The target is GTP cyclohydrolase I from a marine metagenome: MIIEKNISIRSHCEHHMAPIIGFAHVAYIPSKKVVGLSKLARVVEAFSKRLQTQERLTMQIAKTIMDVLQPRGVAVTIDAIHHCMTNRGIKKERATTITNYFLGAFKEDLSFQNRYLRYINKD

The starting binder is a nanobody, numbered sequentially along its chain: EVQLVESGGGLVQAGGSLRLSCVASGITANVDYMAWYRQPPGNERDWVATILPDLILSADSVKGRFTVSRDNAKNTLYLQMNSLEPEDTATYYCWDILEDIWGQGTLVTVSS

Predicted complex (target, then binder):
């Protein structure tokens, strides 16, 4: 599997227009195509530049990568702070929201999911 | 409520060209996050191309022959198809990625 970690996310909550700031992690299991790492980051950036929910952002990135690379599977994780929660006086200094979306082999085989999750949590 | 209407399909000889259009309408309609798919007779839908802000991605089978573009003033997505081959025969659909809405499709038939 190929993993690009810590792609910067700067987006906005569609409900309050407040910033959503954090990181995306993107993985795929190649079939015949390997793409340059900059293309994965450009896909993430393209979807981040609009008002949305974190769940839809995660799903849309994953589906686009599945189409473009035709891989055996895709995994996308977004780990971000929602400033609408912070701005409302919620007393969680470092609270983040984590969303995952898995397609193909990552959806069908938990061993791929478990390996991926171990890699992205290695800090 | 986004609505998508494809047009420009028809019968063309191999080696010919067609330009497909997809007009988006509705309050939230735009053409910033769009894709083209095609469904050959008796087969599943295949991805053709995706257009995002500052990024255009195409399937290898159509690279160099098909070009995706848009006109934001008209909320219209285009697919310029050149050097058409019989294998390009399909119903072509546009897809609004953000709204998850499909058009009705336009049939392209390429004769040998």
């Amino acid at each position: 599997m190929i993993i690009e970690k810590n792609i910067s996310i700067r987006s906005h909550c569609e409900h309050h227009m407040a910033p959503i700031i954090g990181f995306a992690h993107v993985a795929y299991i190649p079939s015949k195509k390997v793409v340059g790492l900059s293309k994965l980051a450009r896909v993430v950036e393209a979807f981040s530049k609009r008002l949305q929910t974190q769940e839809r952002l995660t799903m849309q990135i994953a589906k686009t990568i599945m189409d473009v690379l035709q891989p055996r599977g895709v995994a996308v994780t977004i780990d971000a702070i929602h400033h609408c929660m912070t701005n409302r006086g919620i007393k969680k200094e470092r609270a983040t929201t984590i969303t995952n979306y898995f397609l193909g082999a990552f959806k069908e085989d938990l061993s791929f999911q478990n390996r991926y999750l171990r890699y992205i949590n290695k800090d | 409520e986004v609505q998508l209407v494809e047009s420009g399909g028809g019968l063309v000889q191999a080696g010919g060209s067609l330009r497909l259009s997809c007009v988006a309408s509705g309050i939230t309609a735009n053409v910033d996050y769009m894709a083209w798919y095609r469904q050959p007779p008796g087969n599943e839908r295949d991805w053709v191309a995706t257009i995002l802000p500052d990024l255009i991605l195409s399937a290898d089978s159509v690279k160099g022959r098909f070009t995706v573009s848009r006109d934001n003033a008209k909320n219209t997505l285009y697919l310029q198809m050149n050097s058409l081959e019989p294998e390009d025969t399909a119903t072509y659909y546009c897809w609004d990625i953000l709204e998850d809405i499909w058009g009705q499709g336009t049939l392209v038939t390429v004769s040998s």

All structures and outcomes described here are computed predictions, and none has been confirmed by experiment.

## Mutant 1: D54E

The D54E mutation in CDR2 is predicted to make little difference, so the starting design remains the parent, the best design so far. Glutamate keeps the backbone hydrogen bond to target R42 and adds a salt bridge to target K49. Such pairs often gain little, because water already solvates both charges well.

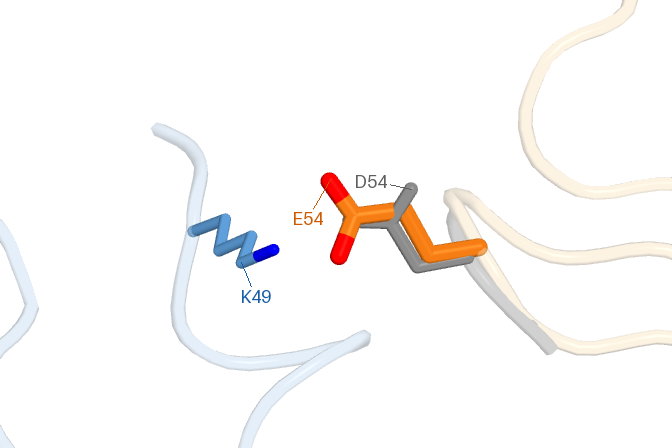
D54E beside target K49, with the old side chain in gray, the new one in orange and the target in blue. Dashes in these pictures mark polar contacts in a single prediction; only those that persist from model to model count as bonds in the text.

## Mutant 2: D100E

Against the target, the D100E form performs better than the parent in the prediction, and it becomes the new parent. In CDR3, D100 has no stable target contact, while the longer glutamate just grazes target M59 and K63. Elsewhere, binder Y37 settles against target D67, and binder L98 leaves target F47. These small shifts do not clearly explain the gain.

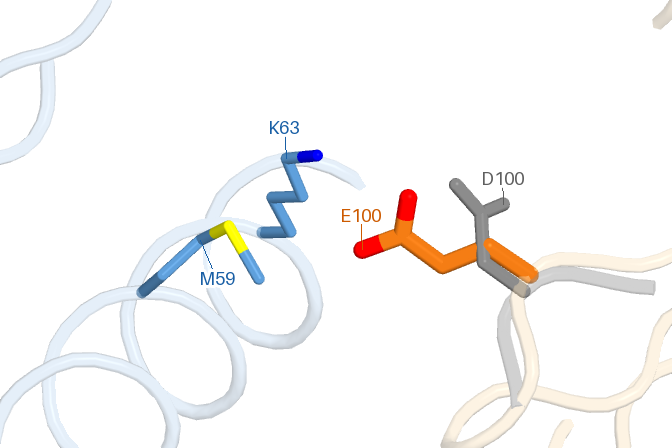
D100E with target M59 and K63.

## Mutant 3: P53E and I97N

The pair P53E and I97N is predicted to reduce affinity and is dropped. In CDR2, P53 only brushes target A46 and K49; E53 forms a salt bridge with K49, but binder D54 loses the one it makes in the parent. In CDR3, N97 still meets target F47, now setting a polar amide against the ring. Either change could outweigh the contacts gained by binder L52 and L98.

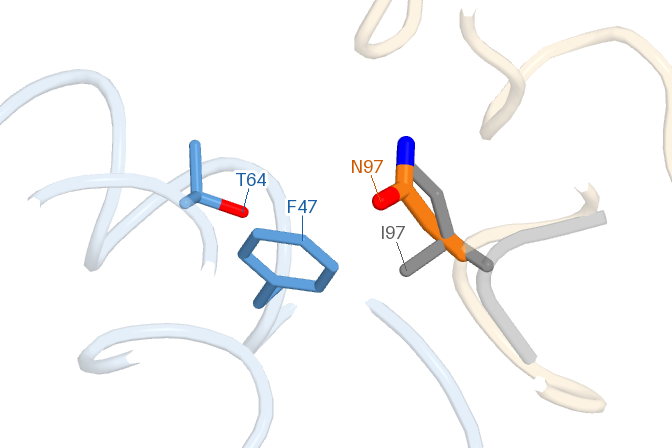
I97N with target F47 and T64.

## Mutant 4: Y33A

With Y33A in CDR1, the modelled association deteriorates sharply, and the parent stays. The tyrosine lies against target A46, F47 and R50 and hydrogen-bonds to the backbone of A46. Alanine has neither ring nor hydroxyl, and the mutant cannot be placed reliably on the target, suggesting that Y33 is an anchor.

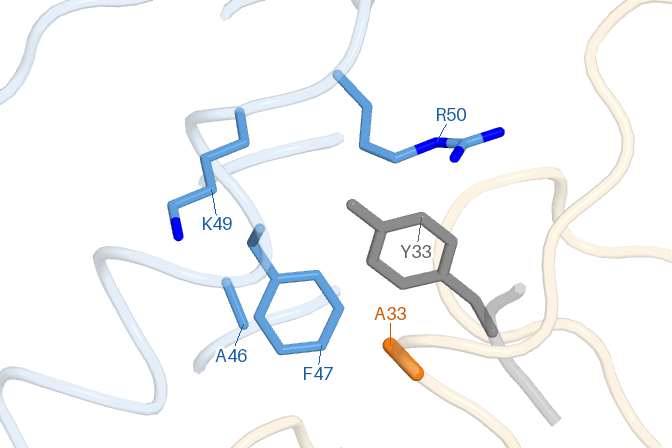
Y33A with target A46, F47, K49 and R50.

## Mutant 5: L57M

The L57M mutation in CDR2 seems to do nothing for predicted binding and is not kept. Leucine touches target K39 and V68, whereas methionine touches V43 and V68. One nonpolar contact appears to replace another of similar value.

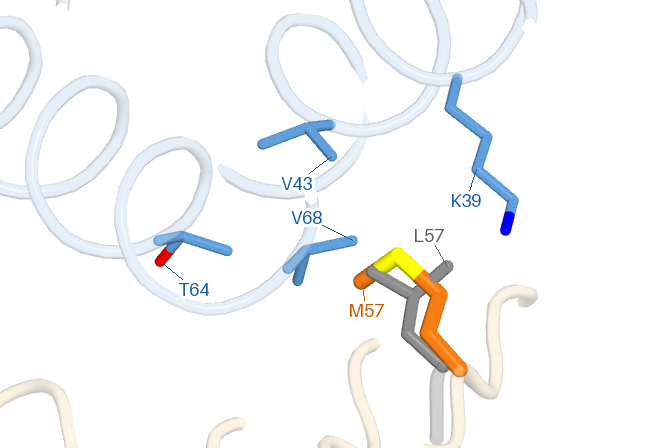
L57M with target K39, V43, T64 and V68.

## Mutant 6: L52M

The L52M form is predicted to perform far worse than the parent and is discarded. Both side chains at this CDR2 position rest on target A46 and F47, so the contacts do not explain the loss. Unbranched, flexible methionine may fit this helical surface less snugly.

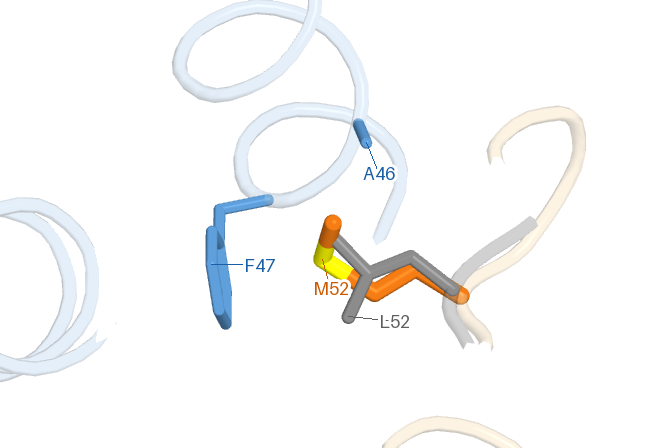
L52M with target A46 and F47.

## Mutant 7: T28N and L98A

Together, T28N and L98A are predicted to enhance affinity, and both join D100E in the parent. Position 28 in CDR1 has no lasting target contact before or after. In CDR3, A98 keeps leucine's contact with target R50 and adds a backbone hydrogen bond to target R56. Its neighbor I97 gains packing and a backbone hydrogen bond with target Q60. A smaller side chain may let the loop approach more closely, although this mutant cannot separate the two mutations.

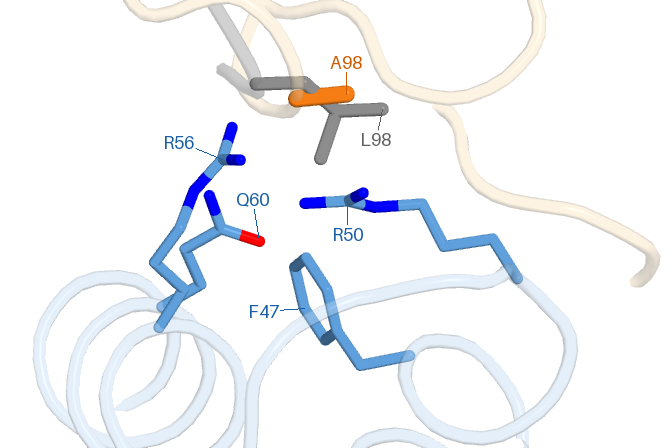
L98A with target F47, R50, R56 and Q60.

## Mutant 8: L52I

With L52I, the computed association holds steady, and the parent retains leucine. Isoleucine meets the same target residues, A46 and F47. Set beside L52M, this suggests that the site accepts a compact, branched side chain with either branching pattern.

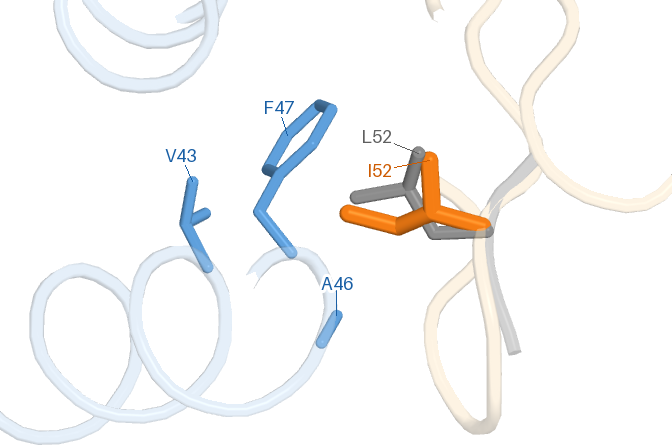
L52I with target V43, A46 and F47.

## Mutant 9: I97L

The I97L mutation seems to hurt predicted binding and is rejected. Leucine preserves the contact with target F47 and the backbone hydrogen bond to target Q60, but loses the packing against Q60. Isoleucine's branch near the backbone may therefore matter here, although the two isomers are comparable at binder position 52.

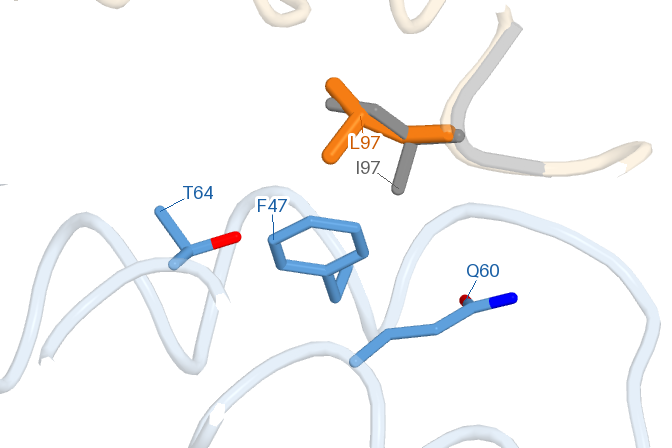
I97L with target F47, Q60 and T64.

## Mutant 10: L55E and A98E

The form carrying L55E and A98E performs far worse in the prediction, so the parent stands. In CDR2, E55 gains a salt bridge to target R42 but gives up leucine's contact with target V43. E98 keeps alanine's contacts and adds a salt bridge to target R50. The new charge pairs may fail to repay the lost nonpolar packing and the cost of stripping water from the carboxylates; neither mutation can be blamed alone.

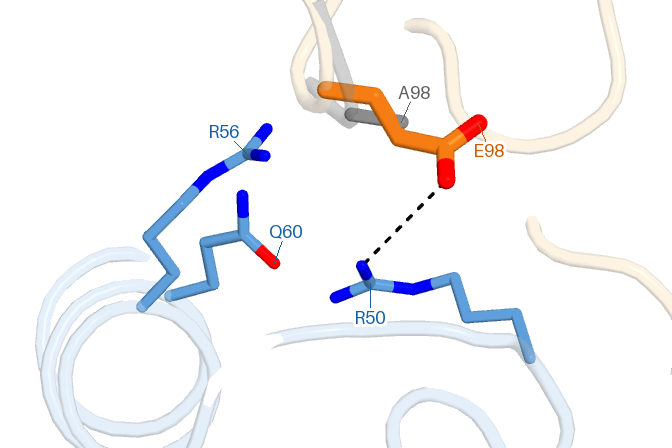
A98E with target R50, R56 and Q60.

## Mutant 11: Y33R and D54G

Combining Y33R with D54G greatly reduces predicted affinity, and neither is retained. In the parent, Y33 lies on target A46, F47 and R50, while D54 pairs with target K49. The mutant has no dependable bound arrangement to compare. As with Y33A, losing the ring is a plausible cause, and arginine would also bring positive charge near target K49 and R50.

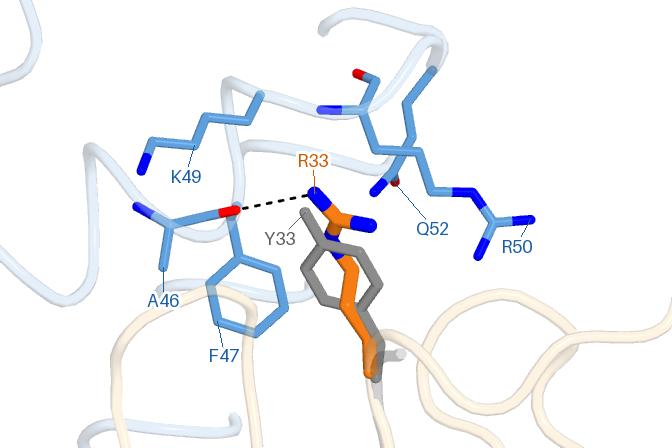
Y33R with target A46, F47, K49, R50 and Q52.

## Mutant 12: L52I and A98L

With L52I and A98L, the modelled association weakens, and the pair is dropped. I52 keeps the contacts with target A46 and F47. L98 still touches target R50 but loses the backbone hydrogen bond to target R56, and binder I97 loses its hold on target Q60. Since L52I alone is neutral, the restored leucine is the likely cause, which supports L98A as the useful mutation in mutant 7.

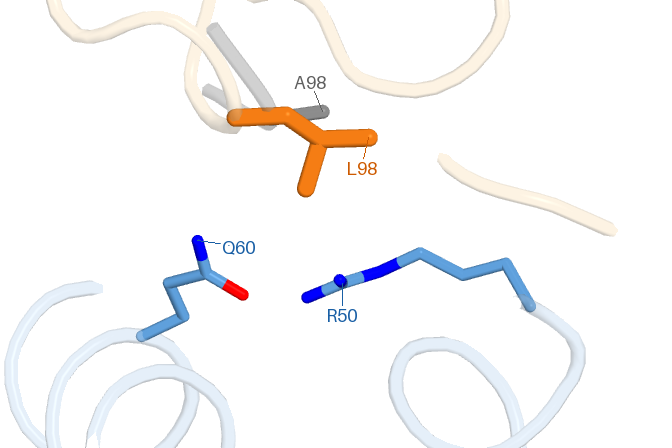
A98L with target R50 and Q60.

## Mutant 13: L52M

The L52M mutation, now in a parent carrying N28 and A98, again hurts predicted binding severely and is discarded. Its target partners remain A46 and F47, offering no explanation, but the repeat suggests that the penalty does not depend on binder positions 28 and 98.

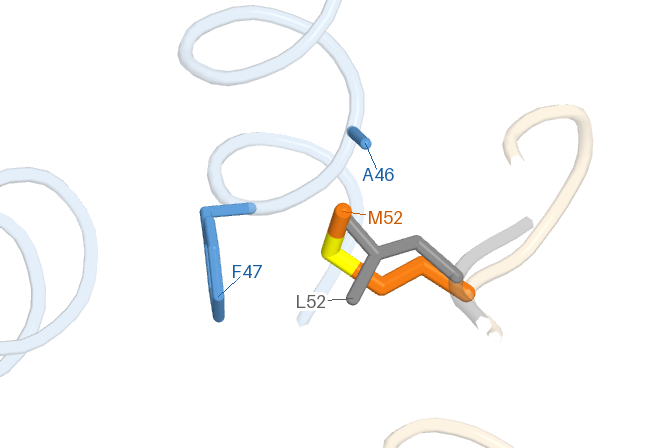
L52M beside target A46 and F47.

## Mutant 14: L52F

Against the target, the L52F form is predicted to perform far worse than the parent, and leucine stays. Phenylalanine also contacts target A46 and F47, so the cause must be inferred: its ring may be too bulky. Taken with methionine and isoleucine, it suggests that a nonpolar residue here must also have a suitable shape.

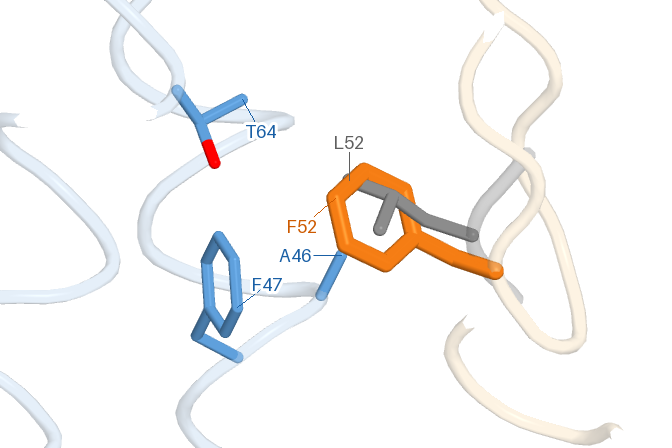
L52F with target A46, F47 and T64.

## Mutant 15: I97R

In the modelled complex, I97R is a strongly affinity-reducing mutation, and it is rejected. Arginine keeps the backbone hydrogen bond to target Q60, hydrogen-bonds to target T64 and forms a salt bridge with target D67. However, it abandons isoleucine's packing against target F47 and Q60, which appears to be worth more than the added polar contacts.

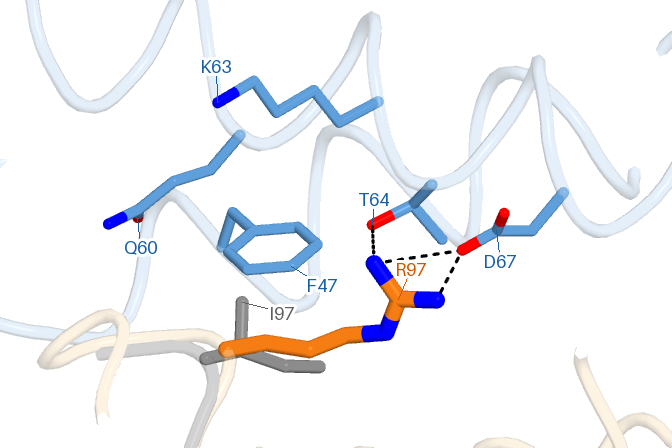
I97R with target F47, Q60, K63, T64 and D67.

## Mutant 16: D54G

With D54G alone, the predicted association holds, and the parent is unchanged. The salt bridge to target K49 disappears, while glycine makes a backbone hydrogen bond to target R42. As both glutamate and glycine are tolerated, this side chain seems dispensable, pointing to Y33R as the damaging mutation in mutant 11.

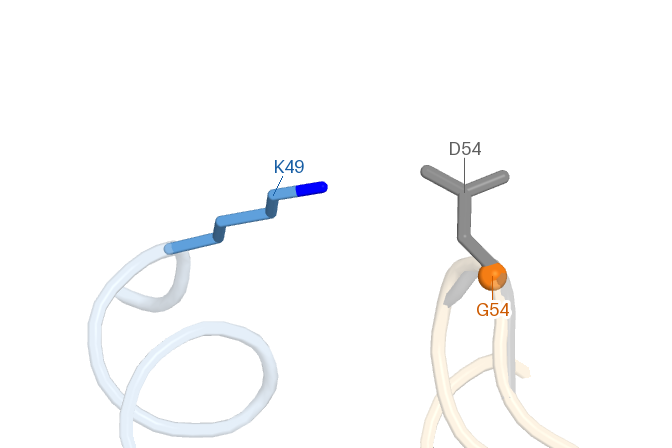
D54G with target K49.

## Mutant 17: Y33Q

The Y33Q mutation is predicted to hurt and is not kept. Glutamine still reaches target F47 and R50 but loses both packing and hydrogen bonding at target A46; binder L57 also slips off target K39. Partly filling the tyrosine's place may explain why the loss is milder than with alanine.

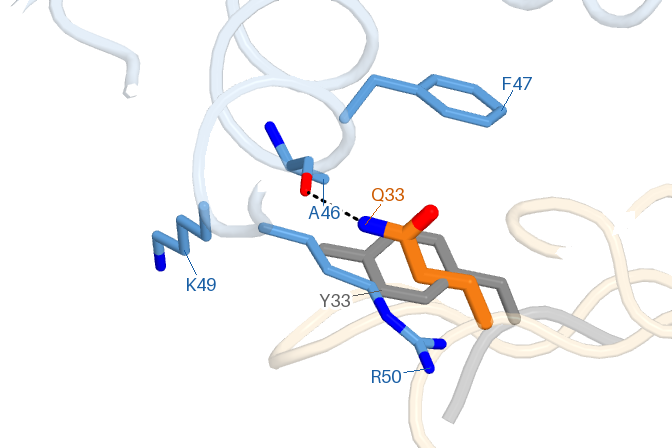
Y33Q with target A46, F47, K49 and R50.

## Mutant 18: L57N

The L57N form performs far worse than the parent in the computation and is dropped. Asparagine stays against target V68 and hydrogen-bonds to its backbone, but leaves target K39. Binder L55 loses target V43, and binder Y37 loses its packing with target D67, although binder W47 and E100 gain packing with target Q70 and M59, respectively. A polar amide probably suits this valine-lined patch poorly.

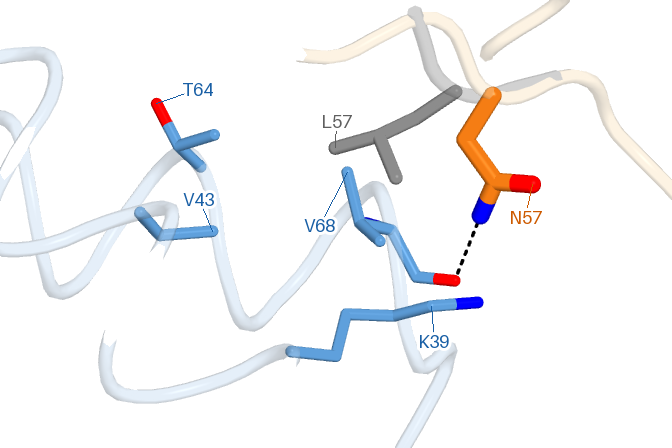
L57N with target K39, V43, T64 and V68.

## Mutant 19: L57F

L57F is predicted to enhance affinity and is carried forward. Phenylalanine trades leucine's contact with target K39 for target V43 and keeps target V68. Methionine reaches the same partners without benefit, so the gain probably comes from the broad, rigid ring covering the valines more fully.

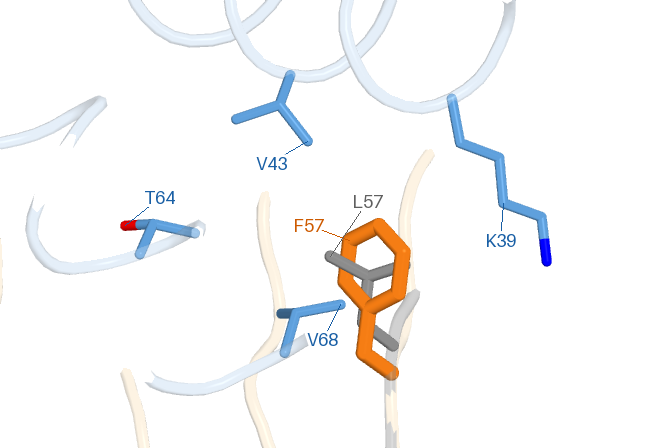
L57F with target K39, V43, T64 and V68.

## The resulting design

The best design is mutant 19, which carries T28N, L57F, L98A and D100E: EVQLVESGGGLVQAGGSLRLSCVASGINANVDYMAWYRQPPGNERDWVATILPDLIFSADSVKGRFTVSRDNAKNTLYLQMNSLEPEDTATYYCWDIAEEIWGQGTLVTVSS

It is predicted to bind far better than the starting nanobody, and its interface is modelled with confidence.

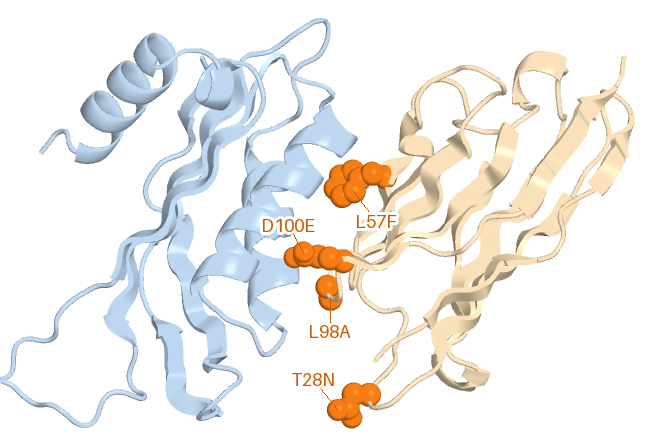
The final complex, with the target in pale blue, the binder in pale orange and the side chains that differ from the start as orange spheres.

## What the target asks of a binder

The predictions favor close nonpolar packing on the target's helical residues V43, A46, F47 and V68. Around target F47, they favor tyrosine at binder position 33, leucine or isoleucine at 52, and isoleucine at 97. Over the target's valines, phenylalanine is the best residue tried at binder position 57, beside L55, which is only tested in a double mutant.

In CDR3, the predictions favor a small residue at 98, apparently because it lets the backbone hydrogen-bond to the target; in the final design both I97 and A98 bond to target Q60. Glutamate is preferred to aspartate at binder position 100 for unclear reasons, while position 54 in CDR2 is tolerant. In the framework, Y37 meets target D67, W47 meets target D67 and V68, and D60 pairs with target K33, but no mutant tests their importance.

The changes to avoid in the binder are removing the ring at 33, placing methionine or phenylalanine at 52, restoring leucine at 98, and putting polar residues at 57 or 97. Above all, the predictions favor keeping a well-fitted nonpolar side chain over exchanging it for a new salt bridge.